The target is thymidine kinase from Enterobacteria phage T4.

Target sequence: MASLIFTYAAMNAGKSASLLIAAHNYKERGMSVLVLKPAIDTRDSVCEVVSRIGIKQEANIITDDMDIFEFYKWAEAQKDIHCVFVDEAQFLKTEQVHQLSRIVDTYNVPVMAYGLRTDFAGKLFEGSKELLAIADKLIELKAVCHCGKKAIMTARLMEDGTPVKEGNQICIGDEIYVSLCRKHWNELTKKLG

Starting binder sequence: DEEIERLEEIGYMMMDLLIAMEEDGDDDDLIQEAFNLMVLIFNANITADEAMRRMKRIRRKRQ

Co-folded model of the target and the binder:
């Protein structure tokens, strides 16, 4: 039976690589995939999941109010779909996560969602929270803190290395993201709230 | 640029290698080594020459 799978990581743990490898495997077997990517702002209008070396996968941009189940029905009518991938799944709305589960349950097609678990303030993203609650399988990609321990938190840094402690969960610009264990994340970031 | 094109070619070879390693049931530690190399390649955090050397080493370890 097909499954809803959530693969999550801190930054720089290879989630885009995992998505691209899995998509490549389906395509090499002559199978078709549907790749979805939530829209965050106009600069993310590029309809691709891409590596820094140019290996890429076309993606369909989805909006906050898009019914993903209805979109899937339309897409499935055009051609067979053997797997659905979702990049940046942390940005999904709660309703959209359940729409993904309906695809799995109705069509017996696997759905593989990839994303972050928590934002730079240590709070769950909406999509990640719901995926953690209802996905059939949870996969954590390994990341390592500079101290050698498992990195489970993401910190956002200014260009000068100072941490970003407040702001939107989504930030576009010159910030740098690092993966840290909880101890060093606490030491680097403020302890508000 | 020419270094990025070389890394892209190696990246496709590494994806095929990783897929074959998983299908053949290779040792989990070797698969993890290959995956870690793939992440370096996709992030352009390794030179093409070094990536090729490490990929060839992984292939030898499979034999």
């Amino acid at each position: 039976m097909a499954s809803l799978i959530f693969t999550y990581a801190a930054m720089n743990a290879g989630k885009s690589a995992s998505l691209l490898i899995a998509a490549h495997n389906y395509k090499e077997r002559g199978m078709s995939v549907l790749v979805l990517k939530p829209a965050i702002d106009t600069r993310d209008s590029v309809c691709e999941v891409v590596s820094r070396i140019g290996i890429k996968q076309e993606a369909n941009i989805i909006t906050d109010d898009m019914d993903i189940f209805e979109f899937y029905k339309w897409a499935e009518a055009q051609k067979d779909i053997h797997c659905v991938f979702v990049d940046e799944a942390q940005f999904l709305k709660t309703e959209q996560v359940h729409q993904l589960s309906r695809i799995v349950d109705t069509y017996n097609v696997p759905v593989m969602a990839y994303g972050l678990r928590t934002d730079f303030a240590g709070k769950l993203f909406e999509g990640s929270k719901e995926l953690l609650a209802i996905a059939d399988k949870l996969i954590e990609l390994k990341a390592v803190c500079h101290c050698g321990k498992k990195a489970i938190m993401t910190a956002r840094l200014m260009e000068d290395g100072t941490p970003v402690k407040e702001g939107n969960q989504i930030c576009i610009g010159d910030e740098i993201y690092v993966s840290l264990c909880r101890k060093h994340w606490n030491e680097l970031t403020k302890k508000l709230g | 640029d020419e270094e990025i094109e070389r890394l892209e070619e190696i990246g496709y070879m590494m994806m095929d290698l990783l897929i074959a390693m998983e299908e053949d049931g290779d040792d989990d530690d070797l698969i993890q080594e290959a995956f870690n190399l793939m992440v370096l390649i996709f992030n352009a955090n390794i030179t093409a020459d070094e990536a090729m050397r490490r990929m060839k080493r992984i292939r030898r370890k499979r034999q």

All structures and effects on binding described here are computed, and none has been tested by experiment.

Problem: How does I4N/Y12H/F35S, spanning both helices of the starting binder, affect binding?

Solution: Predicted affinity falls sharply. In the starting design, binder Ile4, Tyr12 and Phe35 rest against target Ile53, Ile55 and Ile21, respectively. With smaller or more polar replacements, no reliable complex emerges. Losing cover for three isoleucines is a plausible cause, though the substitutions cannot be judged separately. The starting design remains the incumbent, the best so far.

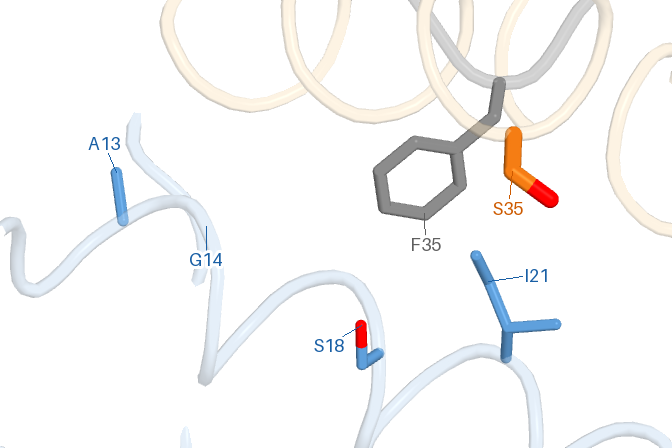
F35S near target Gly14, Ser18 and Ile21, with the old side chain gray, the new one orange and target residues blue. These views use one predicted model apiece and draw its polar contacts as dashes; a bond that most other predictions lack is treated as absent in the text.

Problem: What does L7F/E23D/I41Q do to the starting design?

Solution: It is expected to reduce affinity. Binder Leu7 originally touches target Ile53, binder Ile41 grazes the same residue, and binder Glu23 forms a salt bridge with target Arg29. The new placement is uncertain. Added bulk and polarity around target Ile53 may be unwelcome, but no single cause is established.

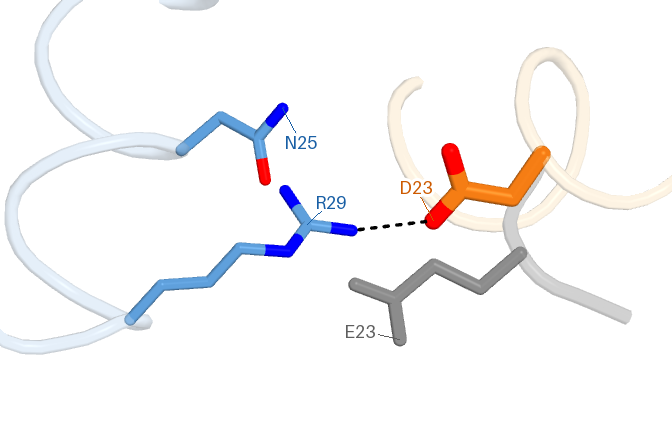
E23D beside target Asn25 and Arg29.

Problem: How does the binder fare with E8Q/D28E/N43E?

Solution: Predicted affinity rises, and this design becomes the incumbent. Binder Gln8 keeps the contact Glu8 had with target Ile55 and adds a hydrogen bond to the backbone of target Ile53; an amide can donate such a bond, whereas a carboxylate cannot. In the second helix, binder Glu43 lies against target Ala13, where Asn43 only brushed target Arg52. Binder residue 28 has no lasting target contact in either form. Positions 8 and 43 are therefore the likelier contributors.

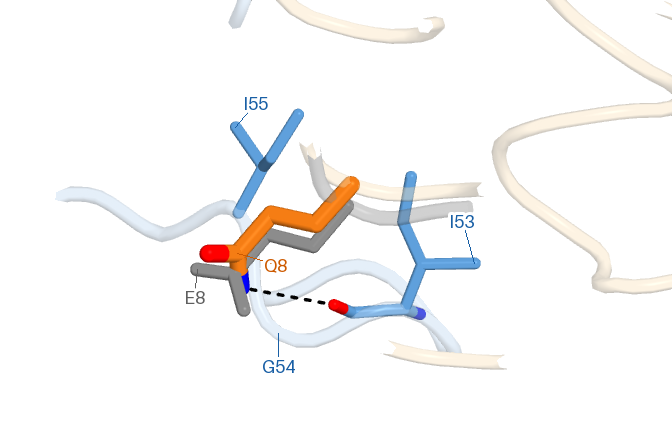
E8Q with target Ile53, Gly54 and Ile55.

Problem: What follows from F35Y, which adds a hydroxyl in the binder's second helix?

Solution: The substitution is expected to reduce affinity. Binder Phe35 sits against target Gly14, Ala17, Ser18, Ile21 and Leu141. Tyr35 gains a hydrogen bond to target Ser18 but loses touch with Gly14 and Ala17. The bond apparently does not repay the lost packing and the cost of taking a hydroxyl out of water.

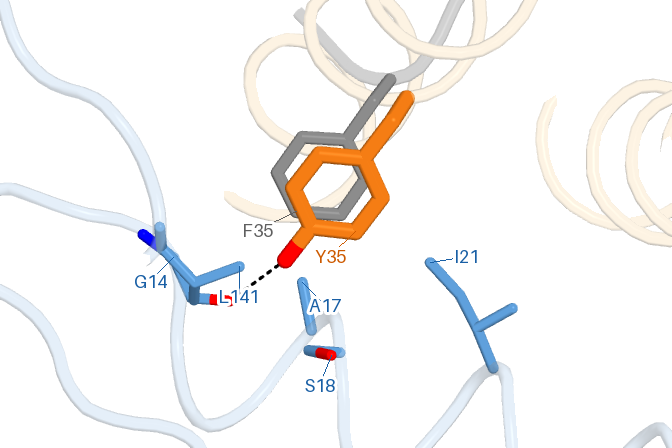
F35Y among target Gly14, Ala17, Ser18, Ile21 and Leu141.

Problem: How does L18Q/E23Y/E43L compare with the incumbent?

Solution: Predicted affinity drops steeply. Binder Leu18 had skimmed target Ile21, binder Glu23 had paired with target Arg29, and binder Glu43 had met target Ala13. The variant has no dependable bound position. Tyrosine cannot preserve the salt bridge, and glutamine may disturb the binder's own hydrophobic packing, but their shares are unknown.

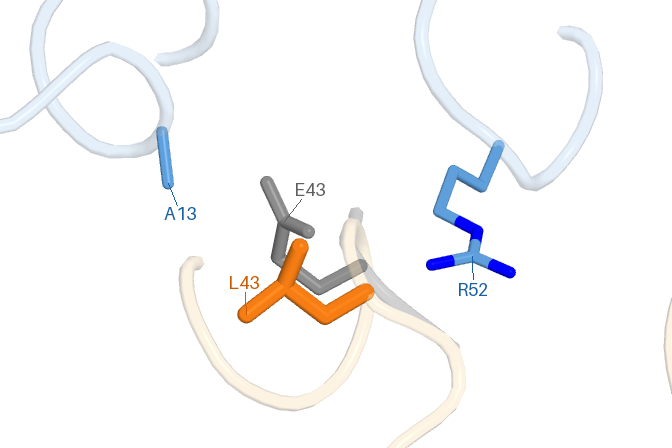
E43L, overlaid on the earlier design's pose, near target Ala13 and Arg52.

Problem: What happens with Y12F/D16L/E23P, all in the binder's first helix?

Solution: A large fall in affinity is predicted. In the incumbent, binder Tyr12 contacts target His24 and Ile55, and binder Asp16 hydrogen-bonds to His24. Leucine cannot make that bond, while proline at binder position 23 gives up the charge facing target Arg29 and may distort the helix. These explanations are tentative, since the variant cannot be placed with confidence.

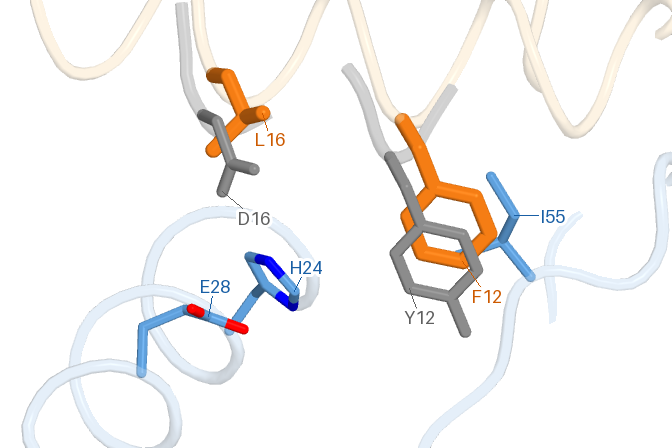
Y12F/D16L alongside target His24, Glu28 and Ile55.

Problem: What is the effect of F42L in the binder's second helix?

Solution: This substitution is expected to enhance affinity and is carried forward. Like Phe42, binder Leu42 contacts target Ala17, Leu20, Ser51, Ile53 and Ile55, and its backbone hydrogen-bonds to that of target Arg52. Nearby, binder Met15 trades target Ile21 for Leu20. The largely unchanged contacts do not explain the gain; leucine may simply fit this hydrophobic hollow more comfortably than a rigid ring.

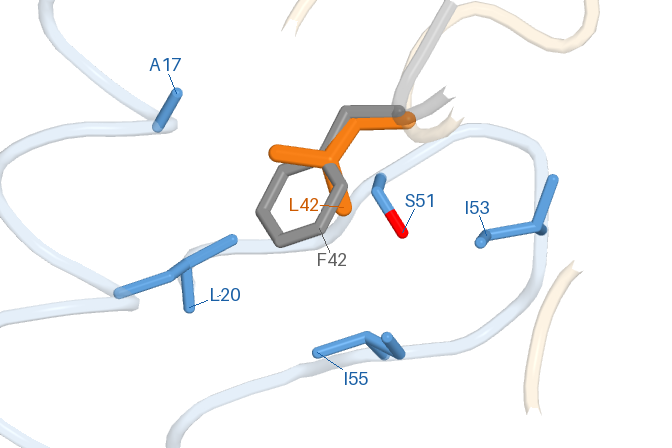
F42L surrounded by target Ala17, Leu20, Ser51, Ile53 and Ile55.

Problem: With binder Leu42 in place, what does F35Y do?

Solution: Predicted affinity falls again. This time binder Tyr35 retains the packing of Phe35 against target Gly14, Ala17, Ser18 and Ile21, and hydrogen-bonds to the Gly14 backbone. Lost packing thus cannot account for both results. The cost of burying a hydroxyl would fit both, although the contacts alone do not show it.

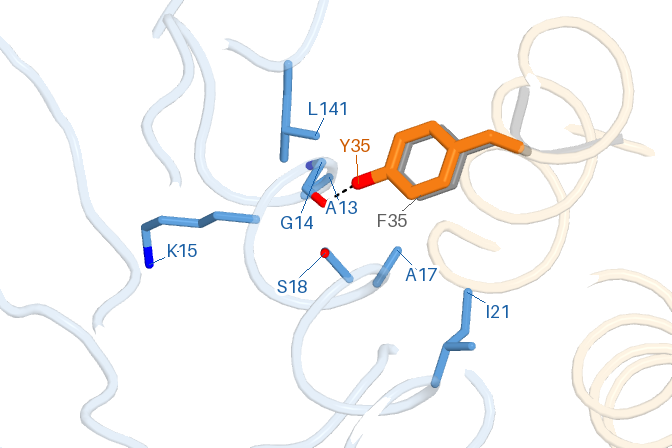
F35Y near target Gly14, Ala17, Ser18 and Ile21.

Problem: How does the incumbent respond to D16N/E23D/M38A?

Solution: Predicted affinity rises, making this the new incumbent. Binder Asn16 keeps the hydrogen bond to target His24 without the negative charge that Asp16 held near target Glu28. Binder Asp23 preserves the salt bridge to target Arg29, and binder Ala38 nestles against target Ile21, which Met38 hardly reached. Other contacts shift, with binder Met15 returning to target Ile21 and binder Glu22 gaining a hydrogen bond to target Asn25. Relieved repulsion and closer seating are both reasonable explanations, but neither is isolated.

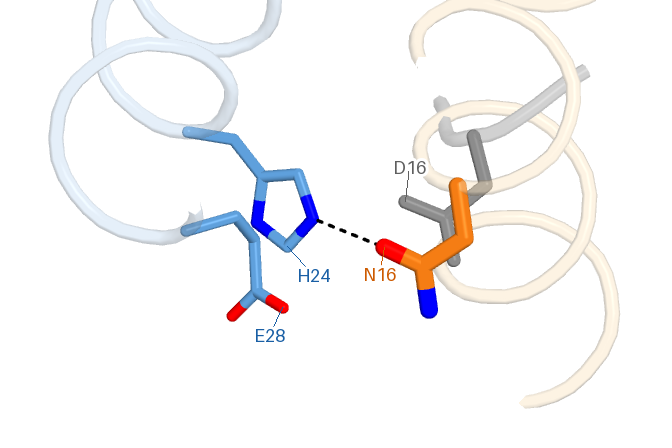
D16N facing target His24 and Glu28.

Problem: What comes of shortening a binder side chain with L42V?

Solution: The change is expected to reduce affinity. Binder Val42 still touches target Ala17 and Ile21, but loses Leu20, Ser51 and the backbone hydrogen bond with Arg52. Valine seems too short to span the hollow. Since leucine also outperforms phenylalanine, the site appears to prefer an intermediate size.

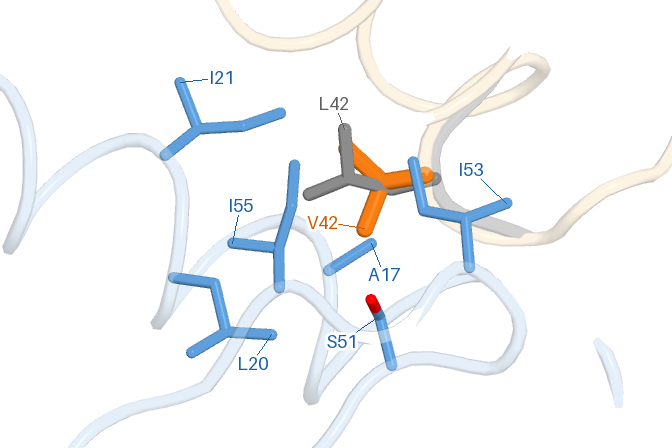
L42V amid target Ala17, Leu20, Ile21 and Ser51.

Problem: How does I19P, in the binder's first helix, affect binding?

Solution: Affinity is predicted to fall. Binder Pro19 contacts target Asn25 and Glu28 just as Ile19 does, and binder Glu22 even gains a salt bridge with target Arg29. The contacts offer no reason for the loss. Proline lacks the backbone NH that helical hydrogen bonding needs, so strain within the binder is a possibility.

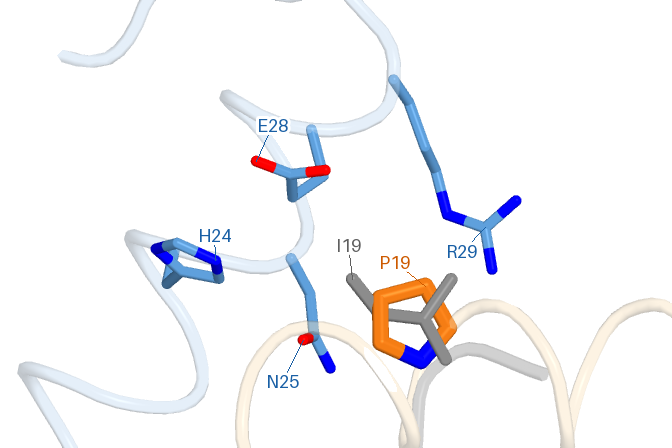
I19P beside target His24, Asn25, Glu28 and Arg29.

Problem: What does N16D/D23E/E43D do to the incumbent?

Solution: Predicted affinity falls. Binder Asp16 still bonds to target His24 but restores the like charge near target Glu28. Binder Glu23 only grazes target Arg29, where Asp23 formed a salt bridge. Binder Asp43 keeps the hydrogen bond that Glu43 now makes to the backbone of target Gly14, yet no longer lies against Ala13. Any of these could contribute.

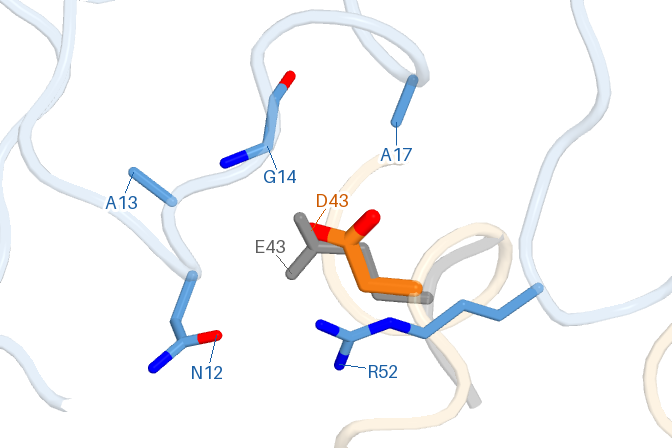
E43D near target Ala13, Gly14 and Arg52.

Problem: How does the binder fare with E22A/D23S/A44P?

Solution: The combination is expected to reduce affinity greatly. Binder Ala22 and Ser23 make no persistent target contact, forfeiting the hydrogen bond to target Asn25 and the salt bridge to Arg29. In the binder's loop, Pro44 presses on target Ile53, which Ala44 only brushed, but binder Leu42 loses its backbone bond with target Arg52. The new packing appears to be poor compensation for these polar links.

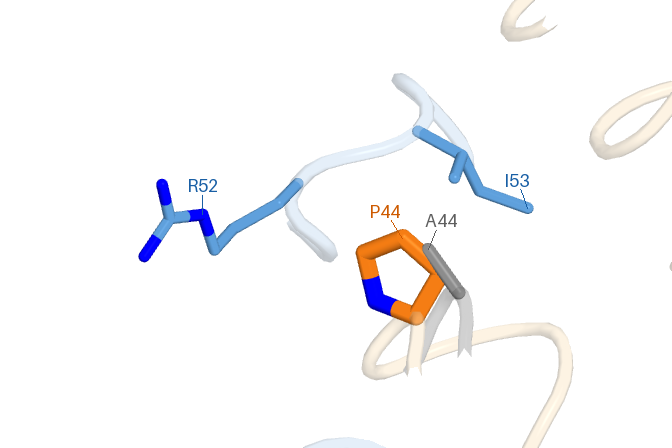
A44P next to target Arg52 and Ile53.

Problem: What is the result of M15L/A38R/A44T?

Solution: Predicted affinity falls sharply, and no convincing bound arrangement remains. In the incumbent, binder Met15 spans target Ile21, His24 and Ile55, binder Ala38 also meets Ile21, and binder Ala44 sits at the margin by target Arg52 and Ile53. A long, charged arginine probably suits the space beside target Ile21 badly, though branching at binder position 15 or 44 could also matter.

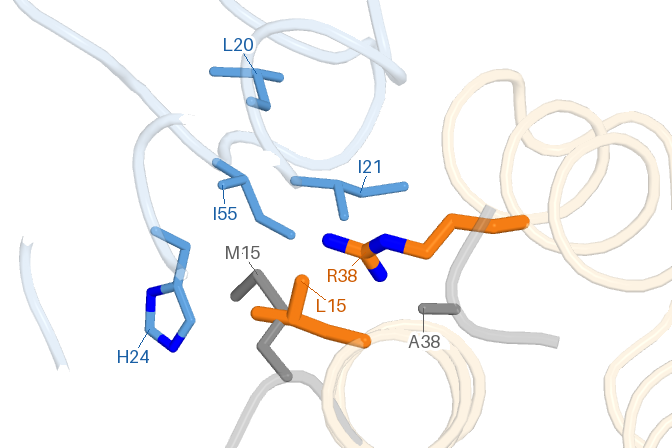
M15L/A38R near target Leu20, Ile21, His24 and Ile55.

Problem: How does L7I/Y12R/N45S compare with the incumbent?

Solution: It is expected to reduce affinity. Binder Arg12 only skims target His24 and Ile55, which the Tyr12 ring covered. Binder Ile7 keeps the contact with target Ile53, but binder Ile4 and Gln8 lose their packing there, and binder Ser45 gives up a faint contact with target Arg52. Thinner coverage of the two target isoleucines may explain the loss.

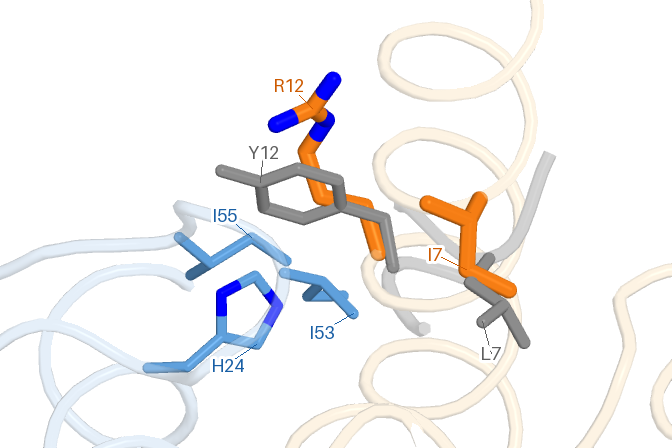
L7I/Y12R with target His24, Ile53 and Ile55.

Problem: What happens with E43Y in the binder's second helix?

Solution: Predicted affinity drops substantially. Binder Tyr43 contacts target Ala13 and Ala17 and hydrogen-bonds to the Ala13 backbone, replacing the bond from Glu43 to target Gly14. Binder Leu42 shifts away from target Leu20 toward Ile53 and Ile55. A carboxylate is well suited to accepting bonds from a loop's backbone NH groups, so the bulky, neutral ring may both sacrifice that fit and unsettle its neighbor.

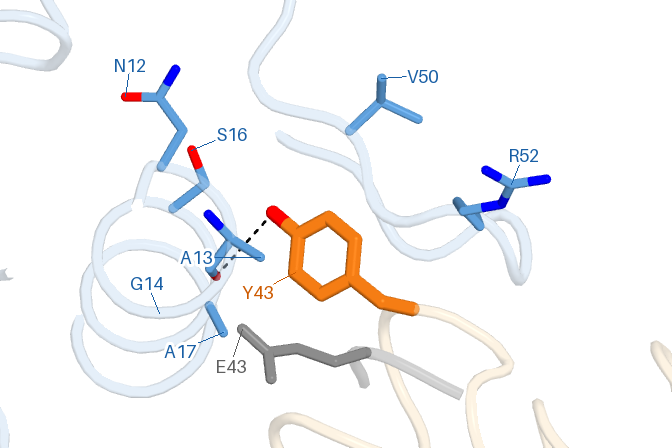
E43Y beside target Ala13, Gly14 and Ala17.

The best design overall carries E8Q/D16N/E23D/D28E/M38A/F42L/N43E. Its predicted affinity is far higher than that of the starting binder, and its interface is modeled with confidence.

Final binder sequence: DEEIERLQEIGYMMMNLLIAMEDDGDDEDLIQEAFNLAVLILEANITADEAMRRMKRIRRKRQ

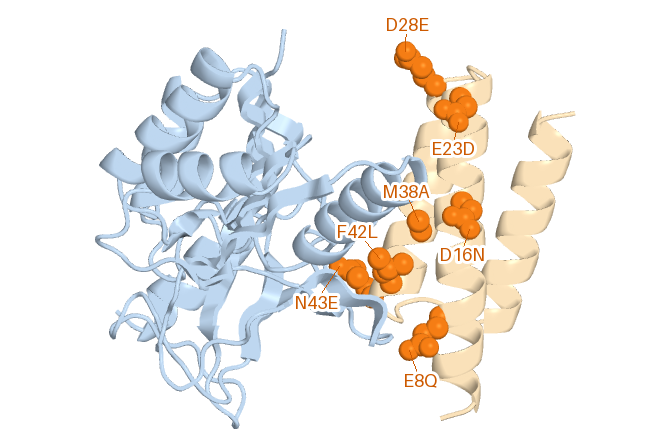
The whole final complex, with the target pale blue, the binder pale orange and side chains that differ from the start as orange spheres.

The predictions favor a closely fitted hydrophobic center. Binder position 42 prefers leucine to phenylalanine or valine against target Ala17, Leu20, Ile21 and Ser51, and position 35 prefers phenylalanine to tyrosine; both preferences rest on single substitutions. Support is less direct for binder Met15 and a small Ala38 at target Ile21, and for binder Ile4, Leu7 and Tyr12 over target Ile53 and Ile55.

Around that center, the models favor matched polar groups: binder Gln8 at the backbone of target Ile53, neutral Asn16 at target His24, Glu22 at target Asn25, Asp23 at target Arg29, and Glu43 at target Ala13 and Gly14. Most of these were tested only in combination. The predictions argue against negative charge near target Glu28, proline within the binder's first helix, and tyrosine at binder position 35 or 43, even where it offers a new hydrogen bond.